# Fitting a nanobody to a small haloarchaeal zinc finger protein

How does a binder grip a surface where charged and greasy groups sit side by side? This site, on a small CPxCG-related zinc finger protein from Halobacteriales, mixes acidic side chains, leucines, valines and exposed loop backbone. Covering the nonpolar groups can pay, but burying a charge or a backbone amide without a partner has a cost.

Target sequence: MDCATCGGDTLLVSAPDLGAYLPGEPETVSVCRSCLSVAPAETEPTDDRTAVAALSTGLPDDPDTALALALFVTLCESLALYRSEIEVLVERIERAGVDPLSALDYLQEDPALDLALDVERRRHQLVQLLD

Starting nanobody: QVQLVESGGGSVQAGGSLRLSCAASGVTLSNYITGWFRQAPGKQREFVAAIGSSLGRAYYADSVKGRFTITRDNAKNTMYLQMDSLKPEDTAVYYCNAKSGYTKGEYENYWGQGTQVTVSS

Here is the predicted structure of the unmutated complex.
Amino acid sequence: MDCATCGGDTLLVSAPDLGAYLPGEPETVSVCRSCLSVAPAETEPTDDRTAVAALSTGLPDDPDTALALALFVTLCESLALYRSEIEVLVERIERAGVDPLSALDYLQEDPALDLALDVERRRHQLVQLLD
Amino acid sequence: QVQLVESGGGSVQAGGSLRLSCAASGVTLSNYITGWFRQAPGKQREFVAAIGSSLGRAYYADSVKGRFTITRDNAKNTMYLQMDSLKPEDTAVYYCNAKSGYTKGEYENYWGQGTQVTVSS
Repeated sequence: MDCATCGGDTLLVSAPDLGAYLPGEPETVSVCRSCLSVAPAETEPTDDRTAVAALSTGLPDDPDTALALALFVTLCESLALYRSEIEVLVERIERAGVDPLSALDYLQEDPALDLALDVERRRHQLVQLLD
Repeated sequence: QVQLVESGGGSVQAGGSLRLSCAASGVTLSNYITGWFRQAPGKQREFVAAIGSSLGRAYYADSVKGRFTITRDNAKNTMYLQMDSLKPEDTAVYYCNAKSGYTKGEYENYWGQGTQVTVSS
């Protein structure tokens, strides 16, 4: 399954806890190996959730937090539309011990990834939006 | 050497107040997600409150929302928990915590030794 954002390869993982943030409340999501875009999937999962955490050393080892970060990156493309979802994800990520702004910077620097997100610009907008 | 030192614990009657402090050395608290956890005898350690590092947002467990306030004084490198309207259920050892999963690509998780809070009915 190709990523709709960048055309890269995707992982298909079980993520029922992320359903509230995505149309159709999916039990399975795709996660792009290159840009980390998260999208609903209607197929059964083919990949272990630990594979998401392994995509970058900038992602935490905990698969739930790694998936939350990937979704956070995805929703940050449309900050104004997803303010409330981003606020909930930020709390979840921070309570797991991860600073979401530092995580964005680290993911931007990872040569294994090619994020669609303009991290420098969005970092500034996130501080203003969530302040 | 990293140290987190809690103080301000003690005994109070239900409805009373206490203010806990966590003084840090060896780390700068504003670079960490910092917070308070508590553990009652025979129970699992549970989240009480936290402040994010770069965004500075405060978070609270539902059981303490509206009664507890977390703050951080960066100049003193000290974090505080103001506990008002205390209940016997708040009786626990309270632990200061500082954690980061992304400082130079490493996971850091520091804990204090704890301070006892006892609330009498």

The structures here are modelled, so every effect on binding is a prediction rather than a measurement. Residues are numbered sequentially along each chain, not by an antibody scheme. Each mutant is made from, and compared with, the baseline, meaning the best design so far.

At the start, the binder's Ile33 in CDR1 lies across the target's Gly97 to Asp99, and framework Phe47 rests against the target's Arg95. CDR2 reaches the target's helices, while CDR3 meets its loops.

## The loops around the target's Asp99

Q: What's the verdict on S53L?

A: Favourable: predicted binding improves. The binder's Ser53 only grazes the target's Glu94 and Asp99, whereas leucine settles against Asp99 and makes a backbone hydrogen bond to Glu94. In CDR3, Gly101 gains a backbone hydrogen bond with the target's Asp99, and Lys104 reaches the target's Tyr106. The larger side chain may seat both loops more snugly. S53L enters the baseline.

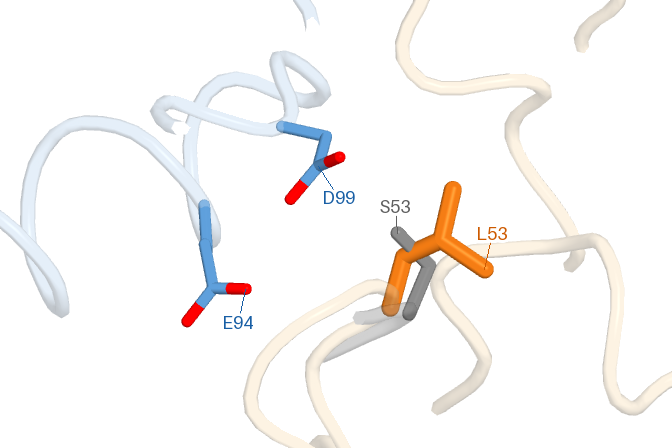
S53L beside the target's Glu94 and Asp99, with the old side chain gray, the new one orange and target residues blue. In every panel, a dashed line is a polar contact in that particular model; the text goes by what most predictions agree on, which may be fewer bonds.

Q: If L55F and G101P go into the binder, is the complex more or less stable?

A: Much less stable, by prediction. The binder's Phe55 keeps leucine's contacts with the target's Val90, Leu101, Val127 and Leu130 and adds Leu126. Pro101, however, loses glycine's backbone hydrogen bond with the target's Asp99. Proline has no amide hydrogen and stiffens a loop, making it the likelier cause, though the pair cannot be separated here.

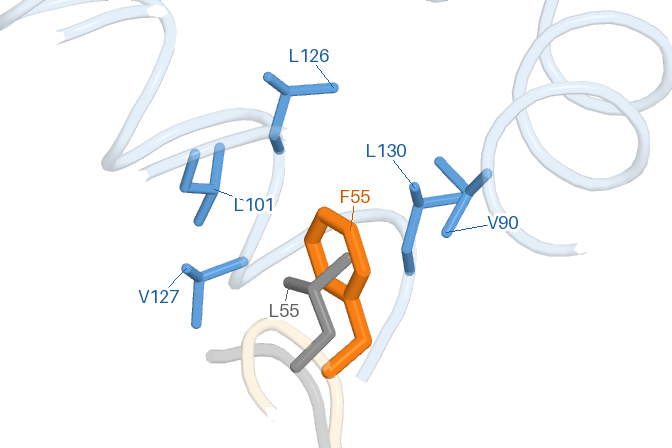
L55F among the target's Val90, Leu101, Leu126, Val127 and Leu130.

Q: Are G52R and Y102F worth making?

A: Probably not; binding is predicted to fall sharply. In the baseline, the binder's Gly52 just brushes the target's Glu94, and its Tyr102 skims the target's Gly97 and Tyr106. The mutant cannot be placed reliably on the target. Arginine may need more room than glycine leaves, but the lost tyrosine hydroxyl could also matter.

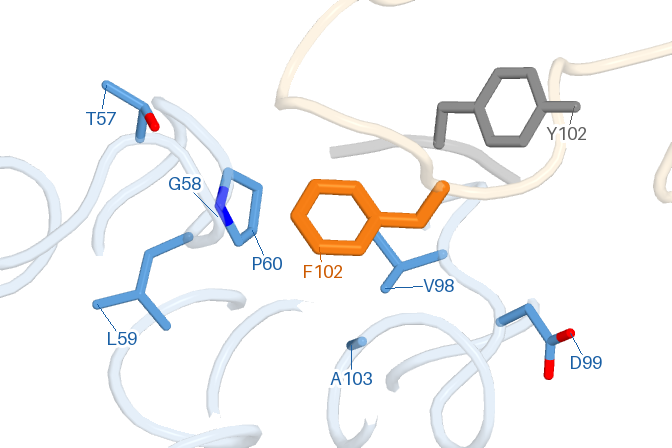
Y102F near the target's Thr57 to Pro60, Val98 and Asp99.

## CDR3 position 102 and the CDR2 turn

Q: Is the mutant with A58T and Y102R better, worse or a tie?

A: Better, in the model. Neither alanine nor threonine at binder position 58 holds a steady contact, and Arg102 touches the target only lightly, as tyrosine does. The gains appear next door: the binder's Thr103 hydrogen-bonds to the backbone of the target's Thr57, and Lys104 leans on that same residue. CDR3 may be settling differently, though neither substitution can be credited alone. Both join the baseline.

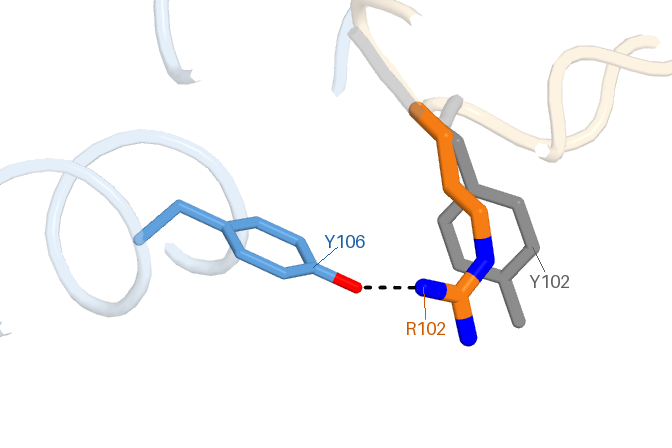
Y102R beside the target's Tyr106.

Q: What's the verdict on L53P with R102Y?

A: Unfavourable, with weaker predicted binding. The restored Tyr102 makes fuller contact than arginine, covering the target's Val98, Asp99, Ser102, Ala103 and Tyr106. But Pro53 loses the backbone hydrogen bond to the target's Glu94. The binder's Ser54 also loses its backbone bond to Asp99, while Ile33 and Leu55 slip off the target's Val98 and Val90, respectively. A disturbed CDR2 may outweigh the added contact.

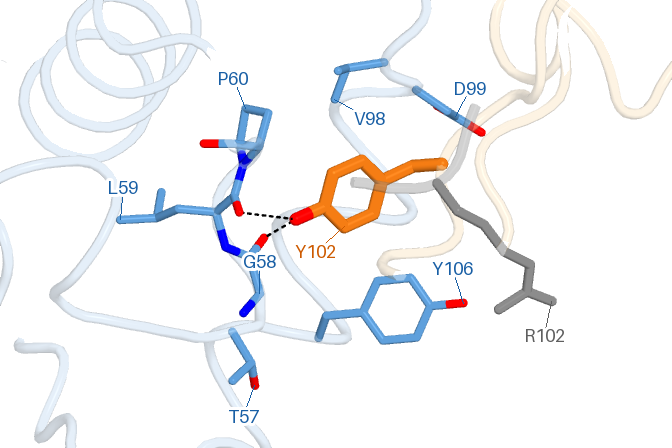
R102Y with the target's Thr57 to Pro60, Val98, Asp99 and Tyr106.

Q: Do L53N and S54T make the complex more or less stable?

A: Less stable, as computed. The binder's Thr54 keeps serine's side-chain hydrogen bond to the target's Asp99 and its contact with Leu101, but loses the backbone bond to Asp99. Asn53 loses the backbone bond to the target's Glu94, and Leu55 again leaves the target's Val90. Since asparagine has an amide hydrogen and still loses that bond, the shape of the turn may be what counts.

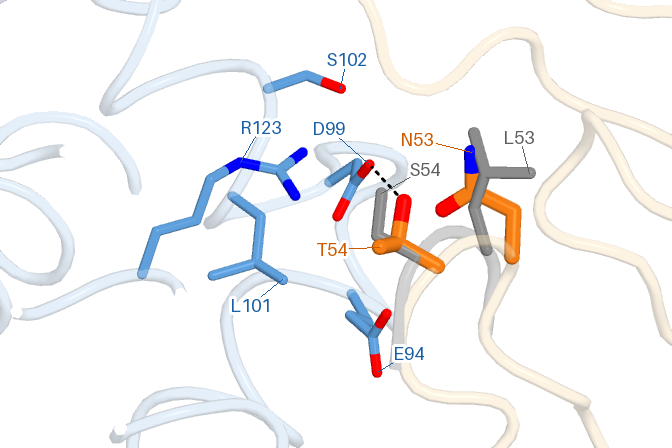
L53N and S54T near the target's Glu94, Asp99 and Leu101.

## The nonpolar patch and the flanks of CDR3

Q: Is it worth trying L55F together with N109D?

A: Probably, yes. A gain in binding is predicted. The binder's Leu55 touches the target's Val90, Leu101 and Val127; phenylalanine extends this to Leu126 and Leu130, as suits a broad ring on a nonpolar patch. The binder's Arg57 gains contact with the target's Glu87, although Thr103 loses its bond to the target's Thr57. Position 109 has no steady contact either way, so the ring is the likelier source of the gain, and G101P now looks more suspect in the earlier pairing. Both L55F and N109D are carried forward.

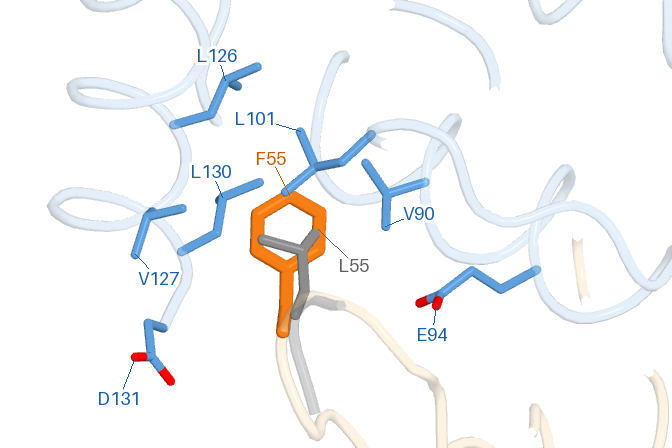
L55F against the target's Val90, Leu101, Leu126, Val127 and Leu130.

Q: Better, worse or tie for Y107L?

A: A predicted tie. Neither tyrosine nor leucine at this CDR3 position stays in contact with the target, so there appears to be little to gain or lose. The baseline keeps Tyr107.

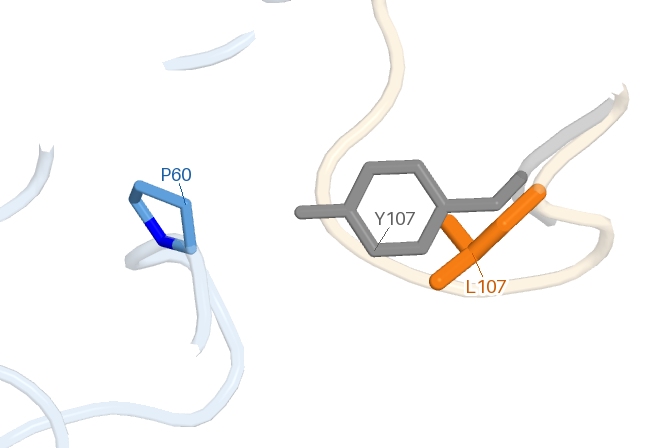
Y107L with the target's Pro60.

Q: What's the verdict on S54W plus K99M?

A: Strongly unfavourable for predicted binding. In the baseline, the binder's Ser54 hydrogen-bonds to the target's Asp99 and touches Leu101, while its Lys99 lies against the target's Gly97. The mutant has no trustworthy bound structure. Tryptophan replaces a small hydroxyl group with a bulky ring and methionine removes a charge; either could be responsible.

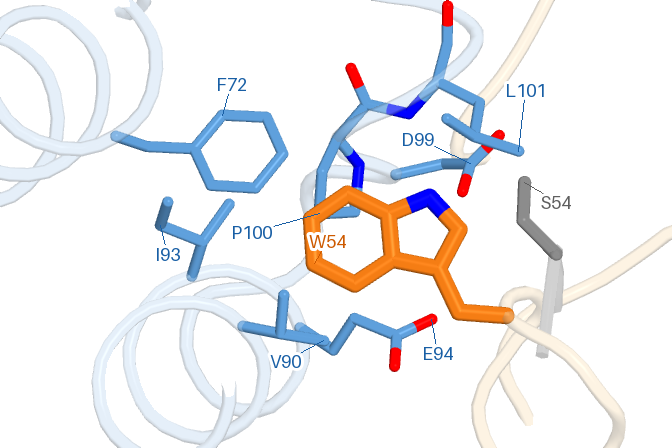
S54W laid onto the earlier design's pose, near the target's Val90, Glu94, Asp99 and Leu101.

Q: With F55M and G101I, is the complex more or less stable?

A: The model says less stable. The binder's Met55 picks up the target's Pro100 but gives up Leu126 and Val127. Ile101 makes its backbone hydrogen bond with the target's Gly97 instead of Asp99. The binder's Ile33 trades the target's Val98 and Asp99 for Glu94, and Tyr59 leaves the target's Arg95. New CDR3 contacts with the target's Thr57 and Tyr106 apparently do not make up for the shift.

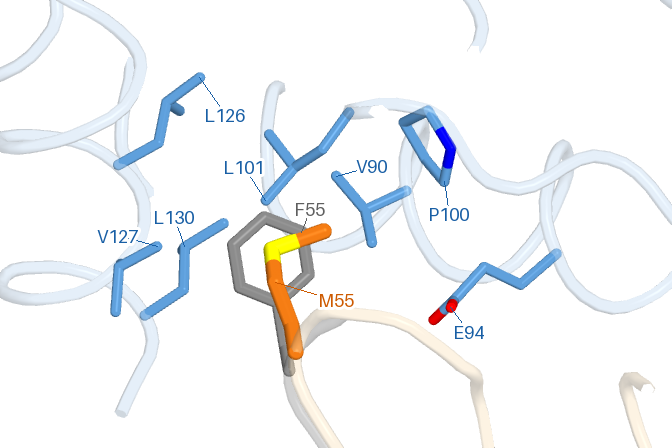
F55M with the target's Val90, Pro100, Leu101, Leu126, Val127 and Leu130.

Q: Is Y107F worth it?

A: Not for binding; essentially no change is expected. Tyrosine has no steady contact, and phenylalanine only grazes the target's Gly97. The binder's Glu106 gains a hydrogen bond to the target's Tyr106, while Thr103 loses one to the backbone of the target's Gly58, perhaps an even trade. The baseline stays.

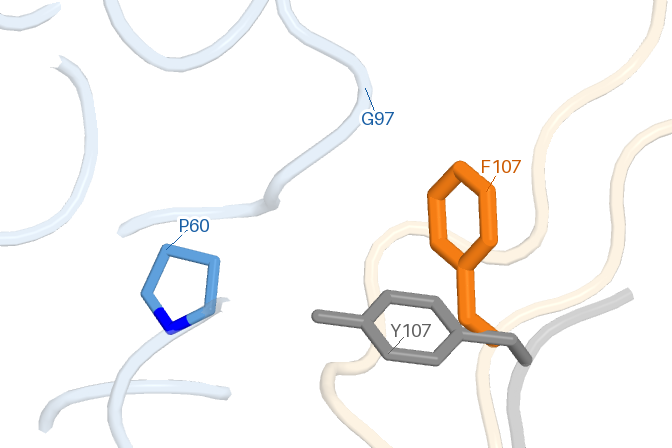
Y107F near the target's Pro60 and Gly97.

## The charged helix and its surroundings

Q: Would you tag the mutant with R57I and Y59F better, worse or tie?

A: Far worse, by prediction. The binder's Arg57 forms a salt bridge with the target's Glu87 and hydrogen-bonds to the backbone of Leu130; isoleucine merely rests against Leu130. Without tyrosine's hydroxyl, Phe59 loses the hydrogen bond to the target's Glu94, and contact with Arg95 goes too. Together the substitutions strip polar partners from an acidic face, which plausibly explains the drop.

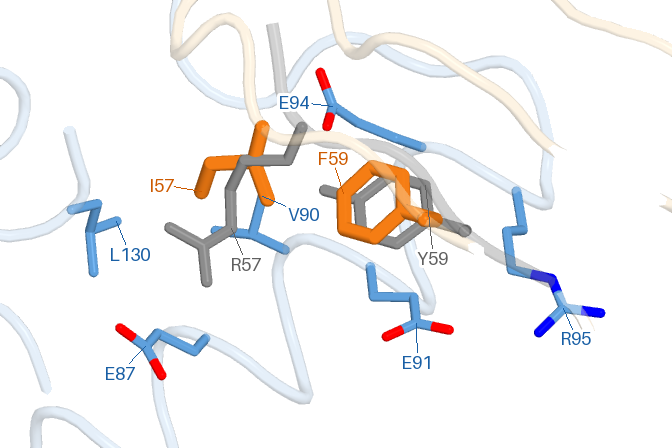
R57I and Y59F facing the target's Glu87, Glu91, Glu94, Arg95 and Leu130.

Q: What's the verdict on F55L with T103S?

A: Unfavourable: modelled binding weakens. The binder's Leu55 keeps most of the nonpolar patch but falls short of the target's Leu126. Ser103 keeps threonine's hydrogen bond to the backbone of the target's Gly58, yet exchanges contact with Val98 for Leu59. Both side chains shrink, so less buried nonpolar surface is a reasonable explanation.

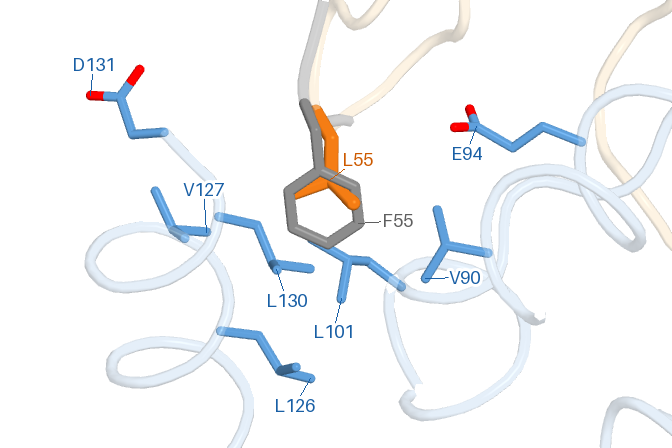
F55L among the target's Val90, Leu101, Leu126, Val127 and Leu130.

## Around the target's Glu94 and Gly97

Q: If G52M goes in, is the complex more or less stable?

A: It is predicted to be far less stable. Methionine presses against the target's Glu94, which glycine scarcely reaches. Although the binder's Phe55 gains the target's Pro100, Ile33 loses the target's Gly97 and Val98, and Phe47 loses Arg95. This substitution stands alone, and it suggests that a long side chain here wedges the surfaces apart.

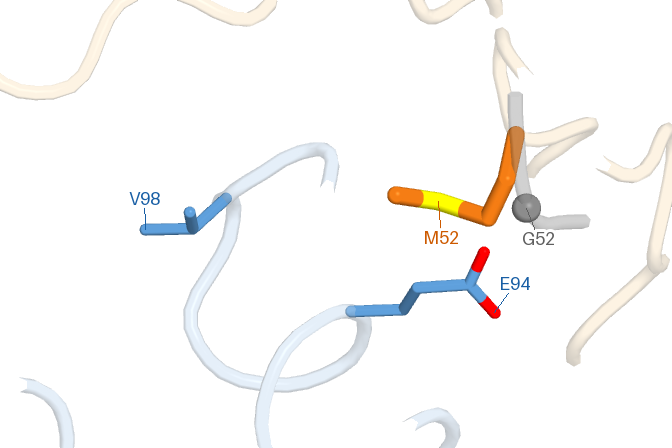
G52M beside the target's Glu94 and Val98.

Q: Is K99W worth making?

A: Probably not; a steep fall in binding is predicted. The binder's Lys99 lies against the target's Gly97, and with tryptophan the model finds no dependable way to dock. The rigid ring may not fit where a flexible chain does, or the positive charge may be missed on this acidic target.

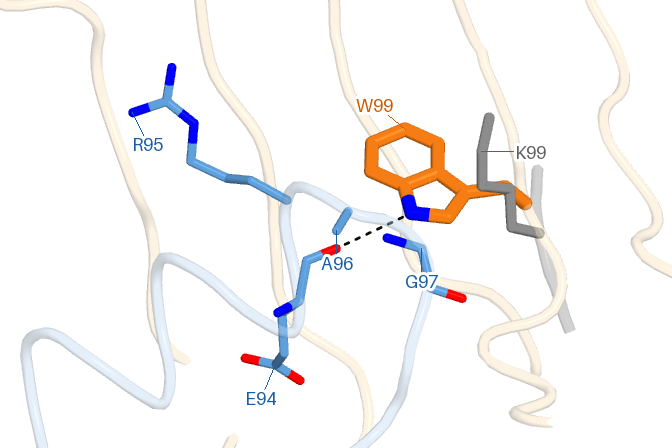
K99W near the target's Glu94, Arg95, Ala96 and Gly97.

Q: Better, worse or tie for S54W combined with Y59R?

A: Much worse, as modelled. The substitutions remove the binder's Ser54 hydroxyl, bonded to the target's Asp99, and the Tyr59 ring, which spans the target's Glu91, Glu94 and Arg95. No convincing complex emerges, even though arginine might seem to suit the glutamates. Both mutants containing Trp54 behave this way, which casts suspicion on it without isolating it.

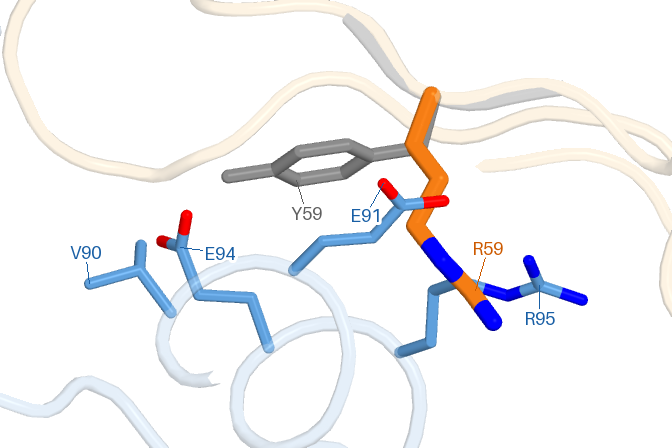
Y59R laid onto the earlier design's pose, by the target's Val90, Glu91, Glu94 and Arg95.

Q: What's the verdict on I33V with G52K?

A: Very unfavourable for predicted binding. Valine shortens the side chain that covers the target's Gly97, Val98 and Asp99, and lysine adds bulk beside the target's Glu94. The resulting pose is too uncertain to read. Crowding at binder position 52 would fit the arginine and methionine results, leaving the effect of I33V unknown.

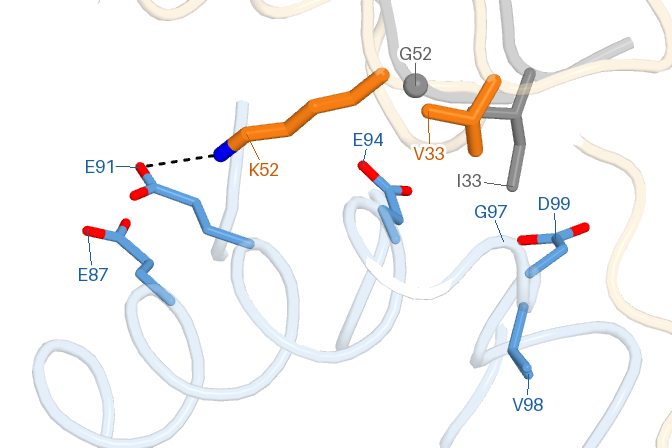
I33V and G52K near the target's Glu94, Gly97, Val98 and Asp99.

## What this target asks of a binder

The best design carries S53L, L55F, A58T, Y102R and N109D. It is predicted to bind far better than the starting nanobody, and its interface is modelled with confidence.

Final nanobody: QVQLVESGGGSVQAGGSLRLSCAASGVTLSNYITGWFRQAPGKQREFVAAIGLSFGRTYYADSVKGRFTITRDNAKNTMYLQMDSLKPEDTAVYYCNAKSGRTKGEYEDYWGQGTQVTVSS

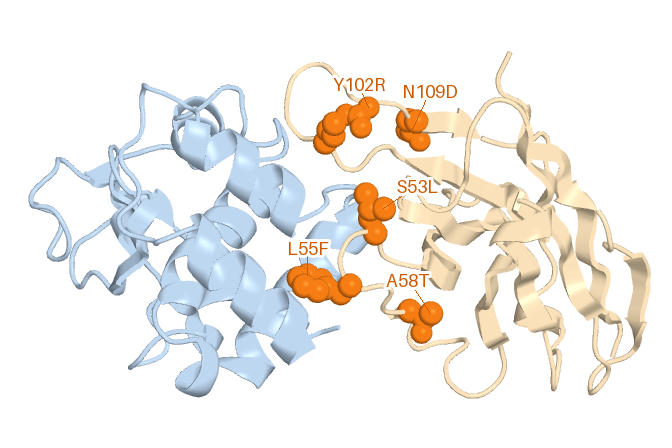
The whole final complex, with the target pale blue, the binder pale orange and side chains that differ from the start as orange spheres.

The predictions favour an interface centred on CDR2. Binder position 53 does best with leucine beside the target's Glu94 and Asp99, position 54 with a small hydroxyl for Asp99, and position 55 with an aromatic ring across Val90, Leu101, Leu126, Val127 and Leu130. The target's acidic helix appears to want polar partners: the binder's Arg57 for Glu87 and its Tyr59 for Glu94.

The binder's Ile33, Phe47 and Lys99 cover the target from Arg95 to Asp99. In CDR3, the models favour Gly101 for backbone pairing with the target's Asp99, and Thr103 against the target's Gly58, Pro60 and Val98. Position 107 tolerates leucine or phenylalanine, while the separate contributions of Thr58, Arg102 and Asp109 remain unresolved.

The clearest things to avoid are a long side chain at binder position 52 and tryptophan at 99. On the evidence of paired substitutions, the predictions also discourage tryptophan at 54, proline at 53 or 101, and removing the polar groups at 57 and 59.